# Designing an antibody Fv against an iron-sulfur cluster assembly accessory protein from Arachidicoccus

Target sequence: MDLIEVTPAAQAKIEALRAAAAEQGNPYLRLGARGGGCGVAVTYYLGFDKAEATDQVFSVAGIDCIINKGQLMQLQGIRLDYLETDSEQGFQFIPAAVS

Starting Fv, numbered sequentially along each chain: VH: QVQLQQSGAEVMKPGASVKISCKGTGYKFTDYYMEWVKQRPGHGLERIGEIFPQLGLVNYNEKFRGKATFTADKSSKTAYMQLSSLTSEDSAVYYCARTNALDDTMEYWGQGTSVTVSS VL: DVLMTQTPLSLPVSLGDQASISCRSSQSLVSDDGNNYLEWYLQKPGQSPKLLIYKASIRASGVPDRFSGSGSGTDFTLKISRVEAEDLGVYYCFQLRARPSTFGGGTKLEIK

Backbone model:
């Protein structure tokens, strides 16, 4: 299985955005995580960025992605979705089930 | 004690492939990136790339993409680098090195494996 | 690729001398976290490289305090306050800021 999962809805939205980001010099989708220590909830984020020497580079669903190596284990198995309802729209991170 | 033990010297013909091993002991093998570094005689050091054994993730220096292939066997705690289509430019000493998880430094190094490509 | 230029290529010294080795990068090694991602390695004759300094100025565990690193941005220096016989070998700088990470060409510290 892939390091992360990307739903068709998220894939379509990312594809719609990536050409403009690549023209601005940010061809990779960065996935990140903060928090998760004692009593602090993990906060996930994404954005288009350049790859750095401390990143793991990988592809999923035709999307070139980067994750900082120090954050890999917090992000492993995350499912990236895109929610579009009448009341909200945006990317949603669904944490992995504990095995 | 962290130890990285590499396979022995190889003498190879042009066009062949060679597979170098690096066995890591004294630590949890799957939790750390393993780096590969090339040193040609009279030349400096070049980083080839790395593997994260737990997930099989690789990062290659683009110069070595297609030349080097990384694998790892979690049960034997051994990382491998295969070099394909050997030429005299591949004659070098090859090192494995384990990173430090916090700062990504190459903290522990193997003893090196000499590869000589000659006709 | 980030070019790492070391000077001098060869540095002859007498034991007990101070030694200074320069490393310059073709672009800044400062990350968003404020750190300079520059490392120094020593390769003694017949041995594997050994980490001396990381983040430009932090000594690795077990490295004597006669070794010090300094510099920021694109210009970095490794200093050895009193050279000992065990310090002889080739010193490499290494950047871990930009992909691909790259080594300098090396500086050989040798006896006059």
């Amino acid at each position: 299985m892939d390091l992360i999962e990307v739903t068709p809805a998220a894939q379509a939205k990312i594809e719609a955005l990536r050409a403009a980001a690549a023209e601005q010099g940010n061809p990779y989708l960065r996935l990140g995580a903060r928090g998760g220590g004692c009593g602090v909830a993990v906060t996930y984020y994404l954005g288009f960025d350049k790859a750095e020497a401390t990143d793991q580079v990988f592809s999923v669903a035709g999307i070139d992605c980067i994750i900082n190596k120090g954050q890999l284990m917090q992000l492993q198995g995350i499912r990236l979705d895109y929610l579009e309802t009448d009341s909200e729209q945006g990317f949603q991170f669904i944490p992995a089930a504990v095995s | 004690q962290v130890q990285l033990q590499q396979s022995g010297a190889e003498v190879m013909k042009p066009g062949a492939s060679v597979k170098i091993s690096c066995k890591g002991t004294g630590y949890k093998f799957t939790d750390y990136y393993m780096e590969w570094v090339k040193q040609r005689p009279g030349h400096g050091l070049e980083r080839i790339g790395e593997i994260f054994p737990q997930l099989g993730l690789v990062n290659y220096n683009e110069k070595f993409r297609g030349k080097a292939t990384f694998t790892a066997d979690k049960s034997s705690k051994t990382a491998y680098m295969q070099l394909s289509s050997l030429t005299s430019e591949d004659s070098a000493v090859y090192y494995c090195a384990r990173t430090n998880a916090l700062d990504d430094t190459m903290e522990y190094w193997g003893q090196g494996t000499s590869v000589t490509v000659s006709s | 690729d980030v070019l790492m230029t070391q000077t001098p290529l060869s540095l002859p010294v007498s034991l007990g001398d101070q030694a200074s080795i320069s490393c310059r990068s073709s672009q800044s090694l400062v990350s968003d976290d404020g750190n300079n991602y520059l490392e120094w390695y020593l390769q003694k004759p017949g041995q594997s490289p050994k980490l001396l300094i990381y983040k430009a100025s932090i000594r690795a565990s077990g490295v004597p305090d006669r070794f010090s690193g300094s510099g920021s941005g694109t210009d970095f220096t490794l200093k050895i306050s009193r050279v000992e016989a065990e310090d002889l070998g080739v010193y490499y700088c290494f950047q871990l800021r930009a992909r691909p990470s790259t080594f300098g060409g090396g500086t050989k510290l040798e006896i006059k």

All structures here are computer models, and all binding effects are predicted from them, not measured.

## Mutant 1

The mutation is lysine in place of light-chain Arg97, which forms a salt bridge with target Glu52 and a backbone hydrogen bond with target Ala53. Might this mutant bind more poorly than the starting design?

Prediction: No, it should bind better, and it becomes the current lead.

Lysine keeps both interactions with this acidic loop, so the contacts do not explain the gain.

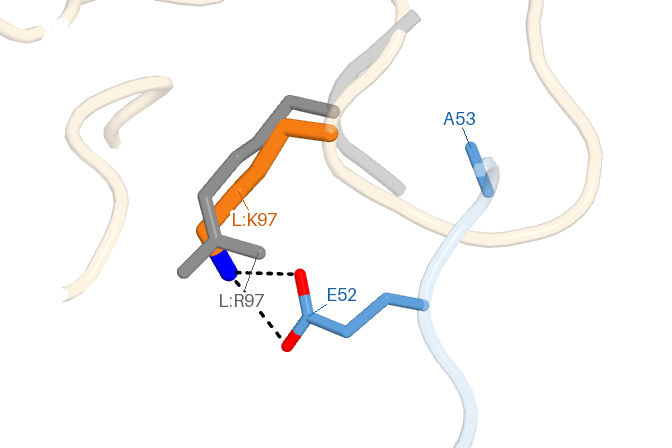
Lysine (orange) in place of light-chain Arg97 (gray), with target Glu52 and Ala53 (blue). Each close-up shows one of several predicted models, with close polar atoms joined by dashes; a bond that most other predictions lack is treated as absent in the text.

## Mutant 2

This mutant has histidine in place of heavy-chain Tyr33, valine in place of heavy-chain Leu57 and arginine in place of light-chain Lys97. Tyr33 hydrogen-bonds to target Gln56 and rests against Lys69 and Leu72, Leu57 contacts Gln56 and Leu72, and Lys97 holds Glu52 and Ala53. Does it attach better than the current lead?

Prediction: No, it should attach far less well.

His33 retains only Lys69, Val57 only Gln56, and Arg97 only its salt bridge. The smaller heavy-chain residues probably leave Leu72 poorly covered, though the mutations cannot be judged separately.

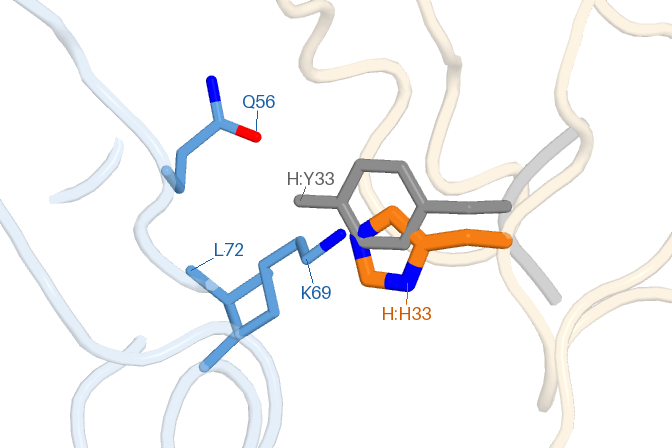
Histidine in place of heavy-chain Tyr33, with target Gln56, Lys69 and Leu72.

## Mutant 3

The light chain receives asparagine in place of Lys97, the partner of target Glu52 and Ala53, and threonine in place of both Ala98 and Ser101, which just graze Ala53. What would you expect?

Prediction: Expect much weaker binding than with the current lead.

All the new residues make only faint contact, and the antibody shifts on the target. Losing both the salt bridge and the backbone bond at position 97 plausibly loosens the light chain's hold.

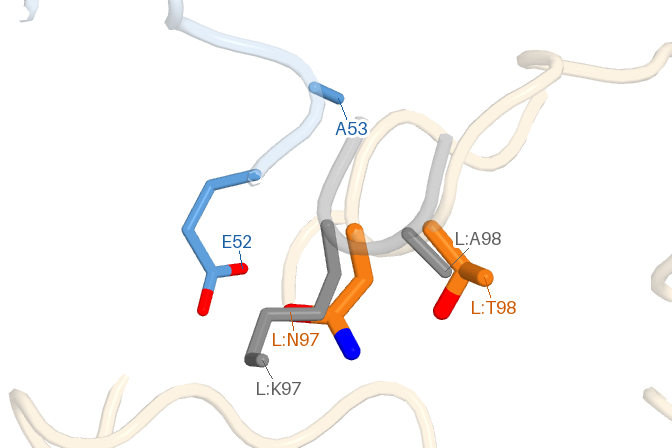
Asparagine and threonine in place of light-chain Lys97 and Ala98, with target Glu52 and Ala53.

## Mutant 4

Here we have tryptophan in place of heavy-chain Phe52, serine in place of heavy-chain Asn59 and tryptophan in place of light-chain Lys97. Phe52 covers target Leu72 and Met73, Asn59 hydrogen-bonds to Gln56 and the backbone of Asp55 and Val57, and Lys97 pairs with Glu52. How does the affinity compare with the current lead's?

Prediction: It is expected to fall far short.

The model finds no reliable placement for the antibody, so the new contacts are unknown. Disturbing several anchors together may be too much.

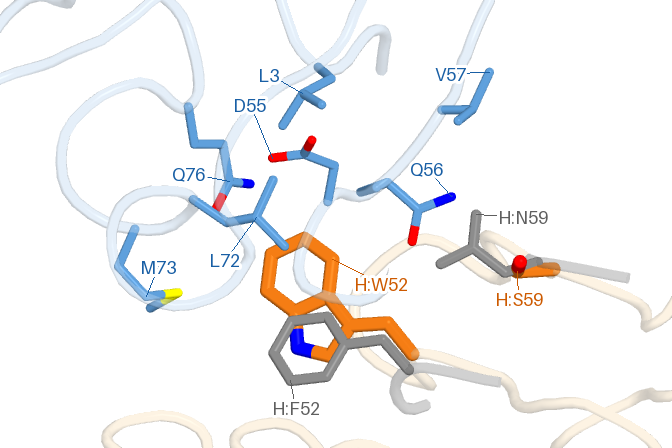
Tryptophan and serine in place of heavy-chain Phe52 and Asn59, with target residues including Asp55, Gln56, Val57, Leu72 and Met73.

## Mutant 5

The mutations are tyrosine in place of heavy-chain Leu55, aspartate in place of light-chain Leu96 and isoleucine in place of light-chain Arg99. Leu55 contacts target Gln76, and Leu96 contacts Ala53 and Thr54. Arg99 lies against Ala51, Glu52 and Val57 and hydrogen-bonds to the Asp55 backbone. What is the effect on binding?

Prediction: Favourable. Modelled binding improves, and this becomes the current lead.

Tyr55 hydrogen-bonds to Gln76 and reaches the target's N-terminal Met1, Asp2 and Leu3. Ile99 lies along Ala51, Glu52 and Ala53, while Asp96 makes little contact. The tyrosine's broader coverage may outweigh the lost interactions, but its share is not isolated.

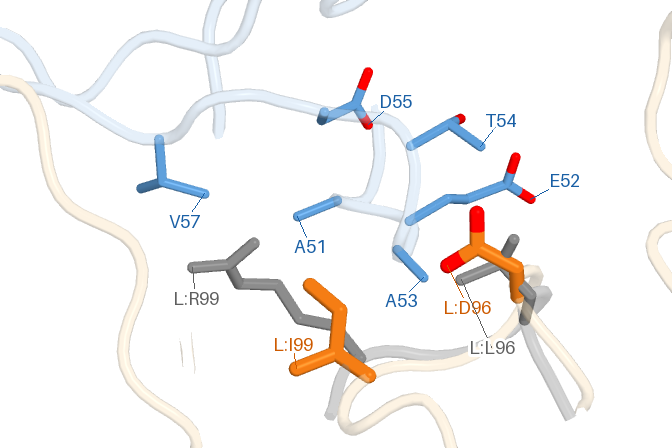
Isoleucine and aspartate in place of light-chain Arg99 and Leu96, with target Ala51 through Asp55 and Val57.

## Mutant 6

The mutation is threonine in place of heavy-chain Val58, whose backbone hydrogen-bonds to target Gln56. Might this mutant bind more poorly?

Prediction: No, binding should be similar, and the current lead stays.

The bond persists, presumably because a similarly shaped side chain leaves the backbone undisturbed.

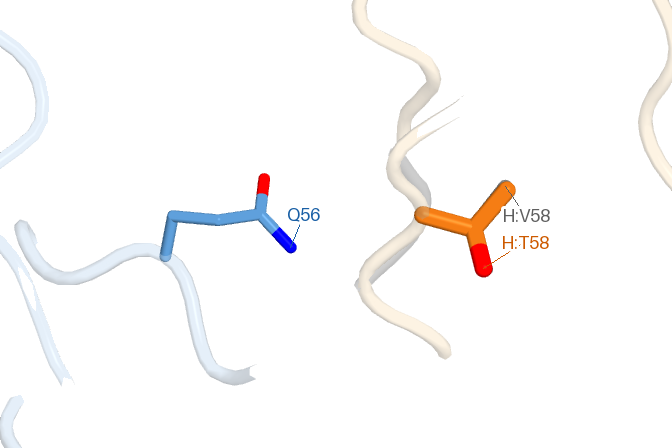
Threonine in place of heavy-chain Val58, with target Gln56.

## Mutant 7

This mutant has serine in place of heavy-chain Leu102, which brushes target Gly70. Does it attach better than the current lead?

Prediction: No, it should attach about as before, and the mutation is not kept.

Serine makes no consistent contact, suggesting that the leucine contributes little in this design.

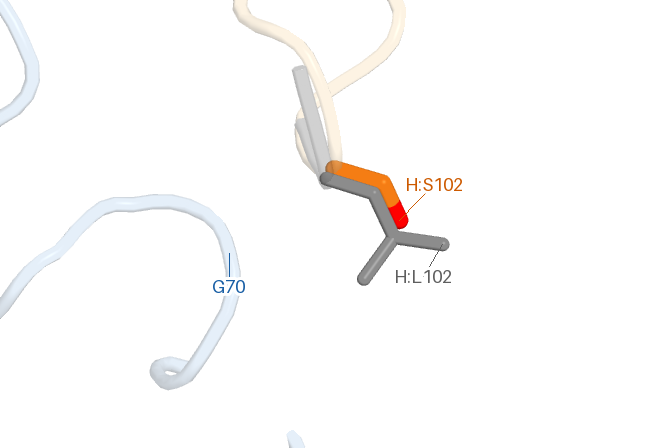
Serine in place of heavy-chain Leu102, with target Gly70.

## Mutant 8

Next is aspartate in place of heavy-chain Tyr33, which hydrogen-bonds to target Gln56 and lies against Gln56, Lys69 and Leu72. What would you expect?

Prediction: Expect much weaker binding than with the current lead.

Asp33 gains a salt bridge with Lys69 but loses the tyrosine's other interactions. Heavy-chain Phe52 also loses Met73, and heavy-chain Val58 its bond to Gln56. A charge pair apparently cannot replace a large ring that bridges the target's strand and helix.

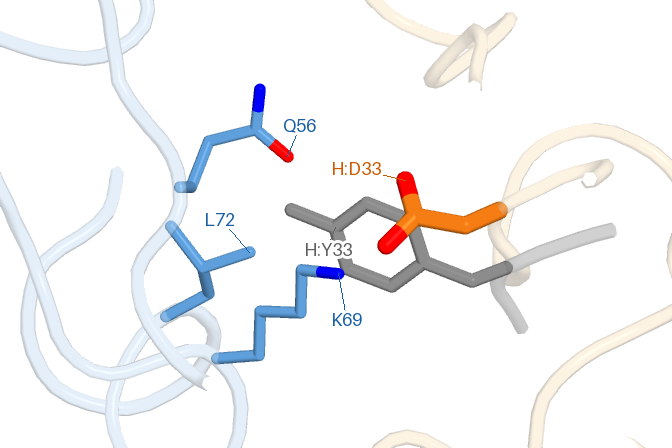
Aspartate in place of heavy-chain Tyr33, with target Gln56, Lys69 and Leu72.

## Mutant 9

The mutations are methionine in place of heavy-chain Asp31, asparagine in place of heavy-chain Leu102 and tyrosine in place of light-chain Asp96. The old residues only skim the target, at Met73, Gly70 and the Ala53–Thr54 pair respectively. How does the affinity compare with the current lead's?

Prediction: It is expected to fall short.

Met31 and Asn102 remain peripheral. Tyr96 settles against Thr54, while heavy-chain Asp104 fits less closely against Lys69. These small changes do not clearly explain the loss.

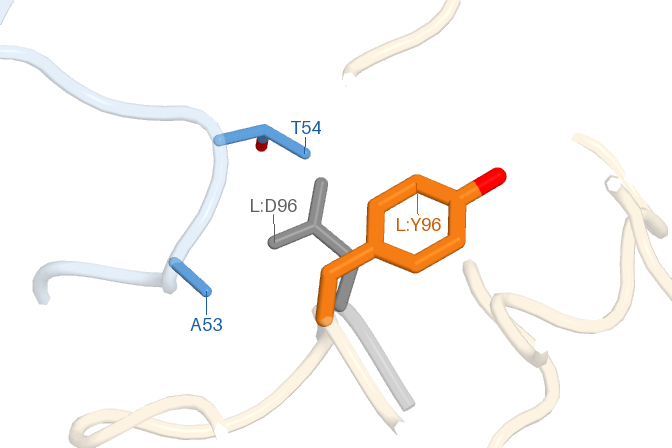
Tyrosine in place of light-chain Asp96, with target Ala53 and Thr54.

## Mutant 10

The heavy chain receives threonine in place of Val58, aspartate in place of Leu102 and leucine in place of Asp104. Val58 bonds through its backbone to target Gln56, Leu102 grazes Gly70, and Asp104 contacts Thr54 and forms a salt bridge with Lys69. What is the effect on binding?

Prediction: Neutral. Modelled binding is about the same, and the current lead stays.

Thr58 keeps the backbone bond, Asp102 has no lasting contact, and Leu104 lies against Thr54 and Lys69. The lost salt bridge seems dispensable, perhaps because heavy-chain Glu50 also pairs with Lys69.

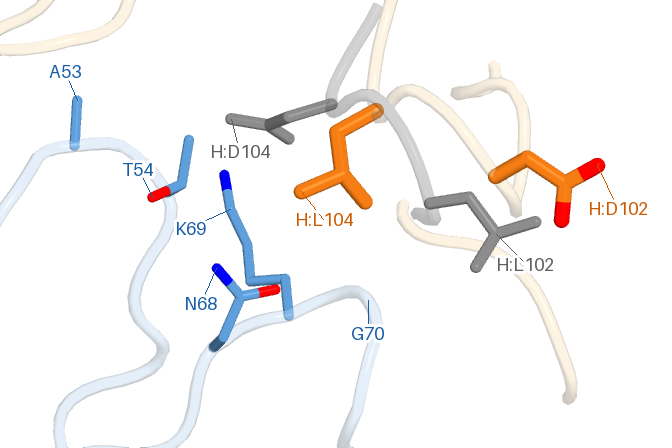
Leucine and aspartate in place of heavy-chain Asp104 and Leu102, with target residues including Thr54, Lys69 and Gly70.

## Mutant 11

Here we have isoleucine in place of heavy-chain Asp31, serine in place of heavy-chain Thr105 and histidine in place of light-chain Ala98. Asp31 brushes target Met73, Ala98 brushes Ala53, and Thr105 has no regular partner. Might this mutant bind more poorly?

Prediction: No, binding should be similar, and none of the mutations is kept.

The new residues are just as marginal, which probably explains the tolerance.

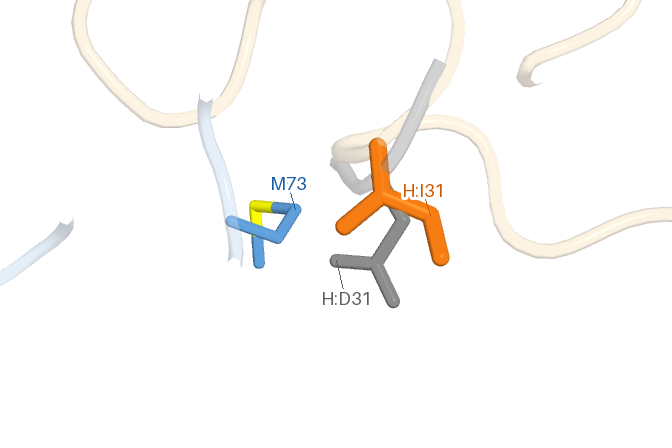
Isoleucine in place of heavy-chain Asp31, with target Met73.

## Mutant 12

This mutant has phenylalanine in place of heavy-chain Tyr55, asparagine in place of heavy-chain Ala101 and arginine in place of light-chain Tyr37. Tyr55 covers the target's N-terminus and hydrogen-bonds to Gln76, Ala101 makes a backbone bond with Gly70, and Tyr37 rests on Thr54. Does it attach better than the current lead?

Prediction: No, it should attach less well.

Lacking the hydroxyl, Phe55 loses the Gln76 bond along with Met1 and Asp2, though it gains Met73. Asn101 and Arg37 only graze their partners, and light-chain Asp32 nears the like-charged target Glu52. Any of these could contribute.

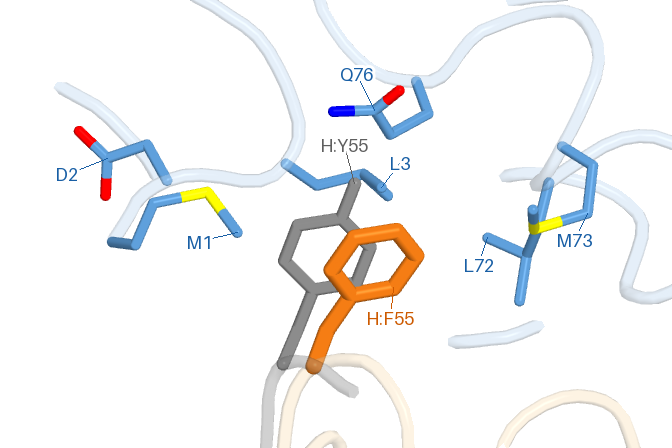
Phenylalanine in place of heavy-chain Tyr55, with target Met1, Asp2, Leu3, Leu72, Met73 and Gln76.

## Mutant 13

The mutations are asparagine in place of heavy-chain Tyr33, arginine in place of light-chain Tyr37 and valine in place of light-chain Ile99. Tyr33 spans target Gln56, Lys69 and Leu72, Tyr37 contacts Thr54, and Ile99 lines Ala51 through Ala53. What would you expect?

Prediction: Expect much weaker binding than with the current lead.

Asn33 and Arg37 hardly reach the target, and Val99 loses Ala53. Given mutant 8, removing Tyr33 is the likeliest main cause: histidine, aspartate and asparagine all lose its Gln56 bond and Leu72 contact.

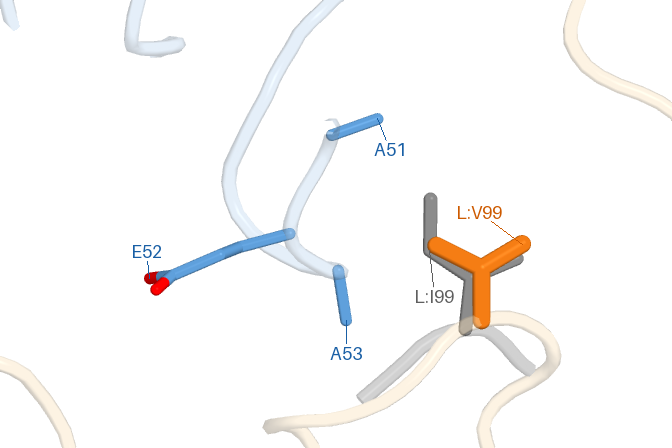
Valine in place of light-chain Ile99, with target Ala51, Glu52 and Ala53.

## Mutant 14

Now take asparagine in place of heavy-chain Leu57, tyrosine in place of heavy-chain Val58 and leucine in place of light-chain Asp96. Leu57 leans on target Gln56, Val58 bonds to it through the backbone, and Asp96 skims Ala53 and Thr54. How does the affinity compare with the current lead's?

Prediction: It is expected to fall short.

Asn57 adds a hydrogen bond to Gln56 and contact with Leu3, Tyr58 keeps the backbone bond, and Leu96 stays peripheral. However, heavy-chain Tyr55 loses Asp2 and its Gln76 bond, and heavy-chain Tyr33 fits less closely against Gln56. The disturbance to these neighbours may outweigh the new bond.

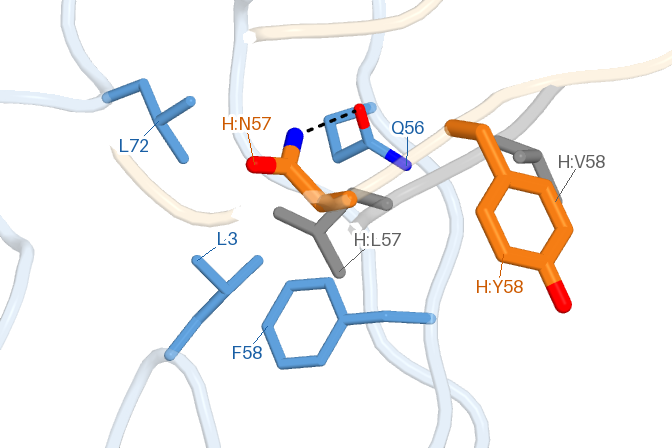
Asparagine and tyrosine in place of heavy-chain Leu57 and Val58, with target Leu3, Gln56, Phe58 and Leu72.

## Mutant 15

The mutation is glycine in place of heavy-chain Phe52, which covers target Leu72 and Met73. What is the effect on binding?

Prediction: Unfavourable. Modelled binding suffers, and the current lead stays.

Glycine makes no steady contact, and heavy-chain Tyr55 loses Asp2. Removing the ring probably exposes this hydrophobic patch of the helix and may also loosen the antibody loop.

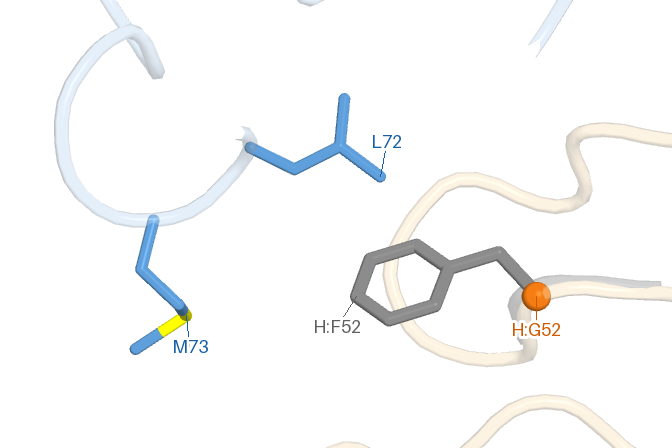
Glycine in place of heavy-chain Phe52, with target Leu72 and Met73.

## Mutant 16

This mutant has leucine in place of heavy-chain Thr99, asparagine in place of heavy-chain Ala101 and valine in place of light-chain Leu29. Only Ala101 consistently meets the target, through a backbone bond with Gly70. Might this mutant bind more poorly?

Prediction: No, it should bind better, and it becomes the current lead.

Leu99 reaches Lys69, Asn101 keeps the backbone bond, heavy-chain Leu102 settles against Gly70, and Val29 stays off the target. A closer fit to the helix may explain the gain, although no single mutation can be credited. It comes despite light-chain Lys97 losing its salt bridge and light-chain Asp32 approaching Glu52.

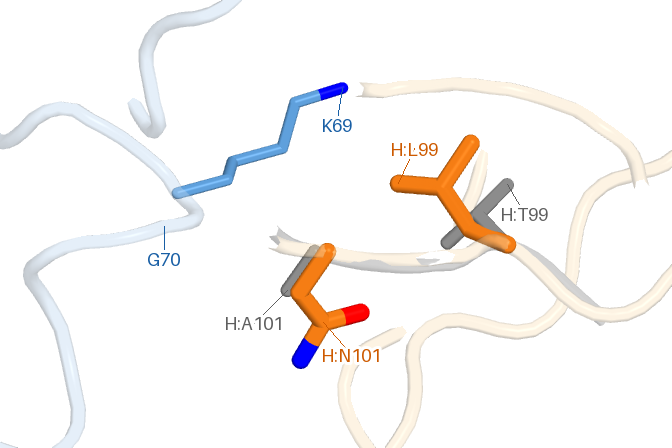
Asparagine and leucine in place of heavy-chain Ala101 and Thr99, with target Lys69 and Gly70.

## The best design

Mutant 16 is the best overall, with a confidently modelled interface and far better predicted binding than the start. It carries heavy-chain Tyr55, Leu99 and Asn101, and light-chain Val29, Asp96, Lys97 and Ile99.

Final sequence: VH: QVQLQQSGAEVMKPGASVKISCKGTGYKFTDYYMEWVKQRPGHGLERIGEIFPQYGLVNYNEKFRGKATFTADKSSKTAYMQLSSLTSEDSAVYYCARLNNLDDTMEYWGQGTSVTVSS VL: DVLMTQTPLSLPVSLGDQASISCRSSQSVVSDDGNNYLEWYLQKPGQSPKLLIYKASIRASGVPDRFSGSGSGTDFTLKISRVEAEDLGVYYCFQDKAIPSTFGGGTKLEIK

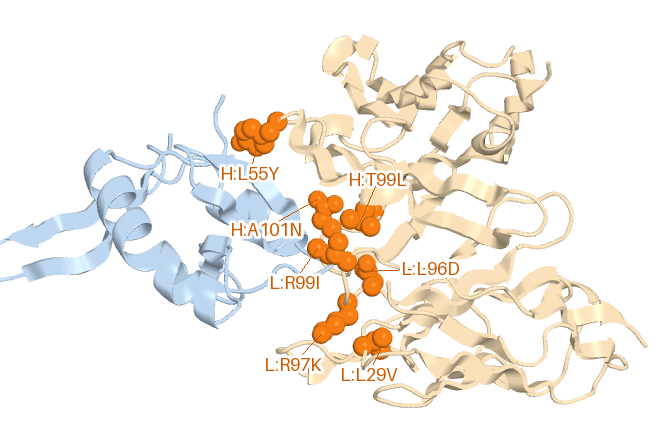
The final complex, with the target pale blue, the binder pale orange and side chains that differ from the start as orange spheres.

## What this target wants

The predictions favour aromatic heavy-chain residues over the target's strand and helix. Tyr33 has the strongest support, hydrogen-bonding to Gln56 while lying against Lys69. Phe52 covers hydrophobic Leu72 and Met73, and Tyr55 offers a ring to the N-terminus and a hydroxyl to Gln76.

Around these, the favoured design holds the target strand with hydrogen bonds from heavy-chain Asn59 and the backbone at 58. Target Lys69 meets an acid, heavy-chain Glu50, and a nonpolar neighbour, heavy-chain Leu99, while the salt bridge from heavy-chain Asp104 appears optional. The backbone at heavy-chain 101 bonds to Gly70.

At the target's Ala51–Thr54 loop, the predictions favour lysine over arginine at light-chain 97, with its backbone bond to Ala53 intact. Light-chain Ile99 and Tyr37 supply contact surface here, though neither is tested alone.

The models argue against small polar residues at heavy-chain 33, removing the ring at heavy-chain 52, and adding a salt bridge or hydrogen bond at the expense of neighbouring contacts. The peripheral substitutions tried at heavy-chain 31, 102 and 105 and light-chain 98 bring no predicted gain.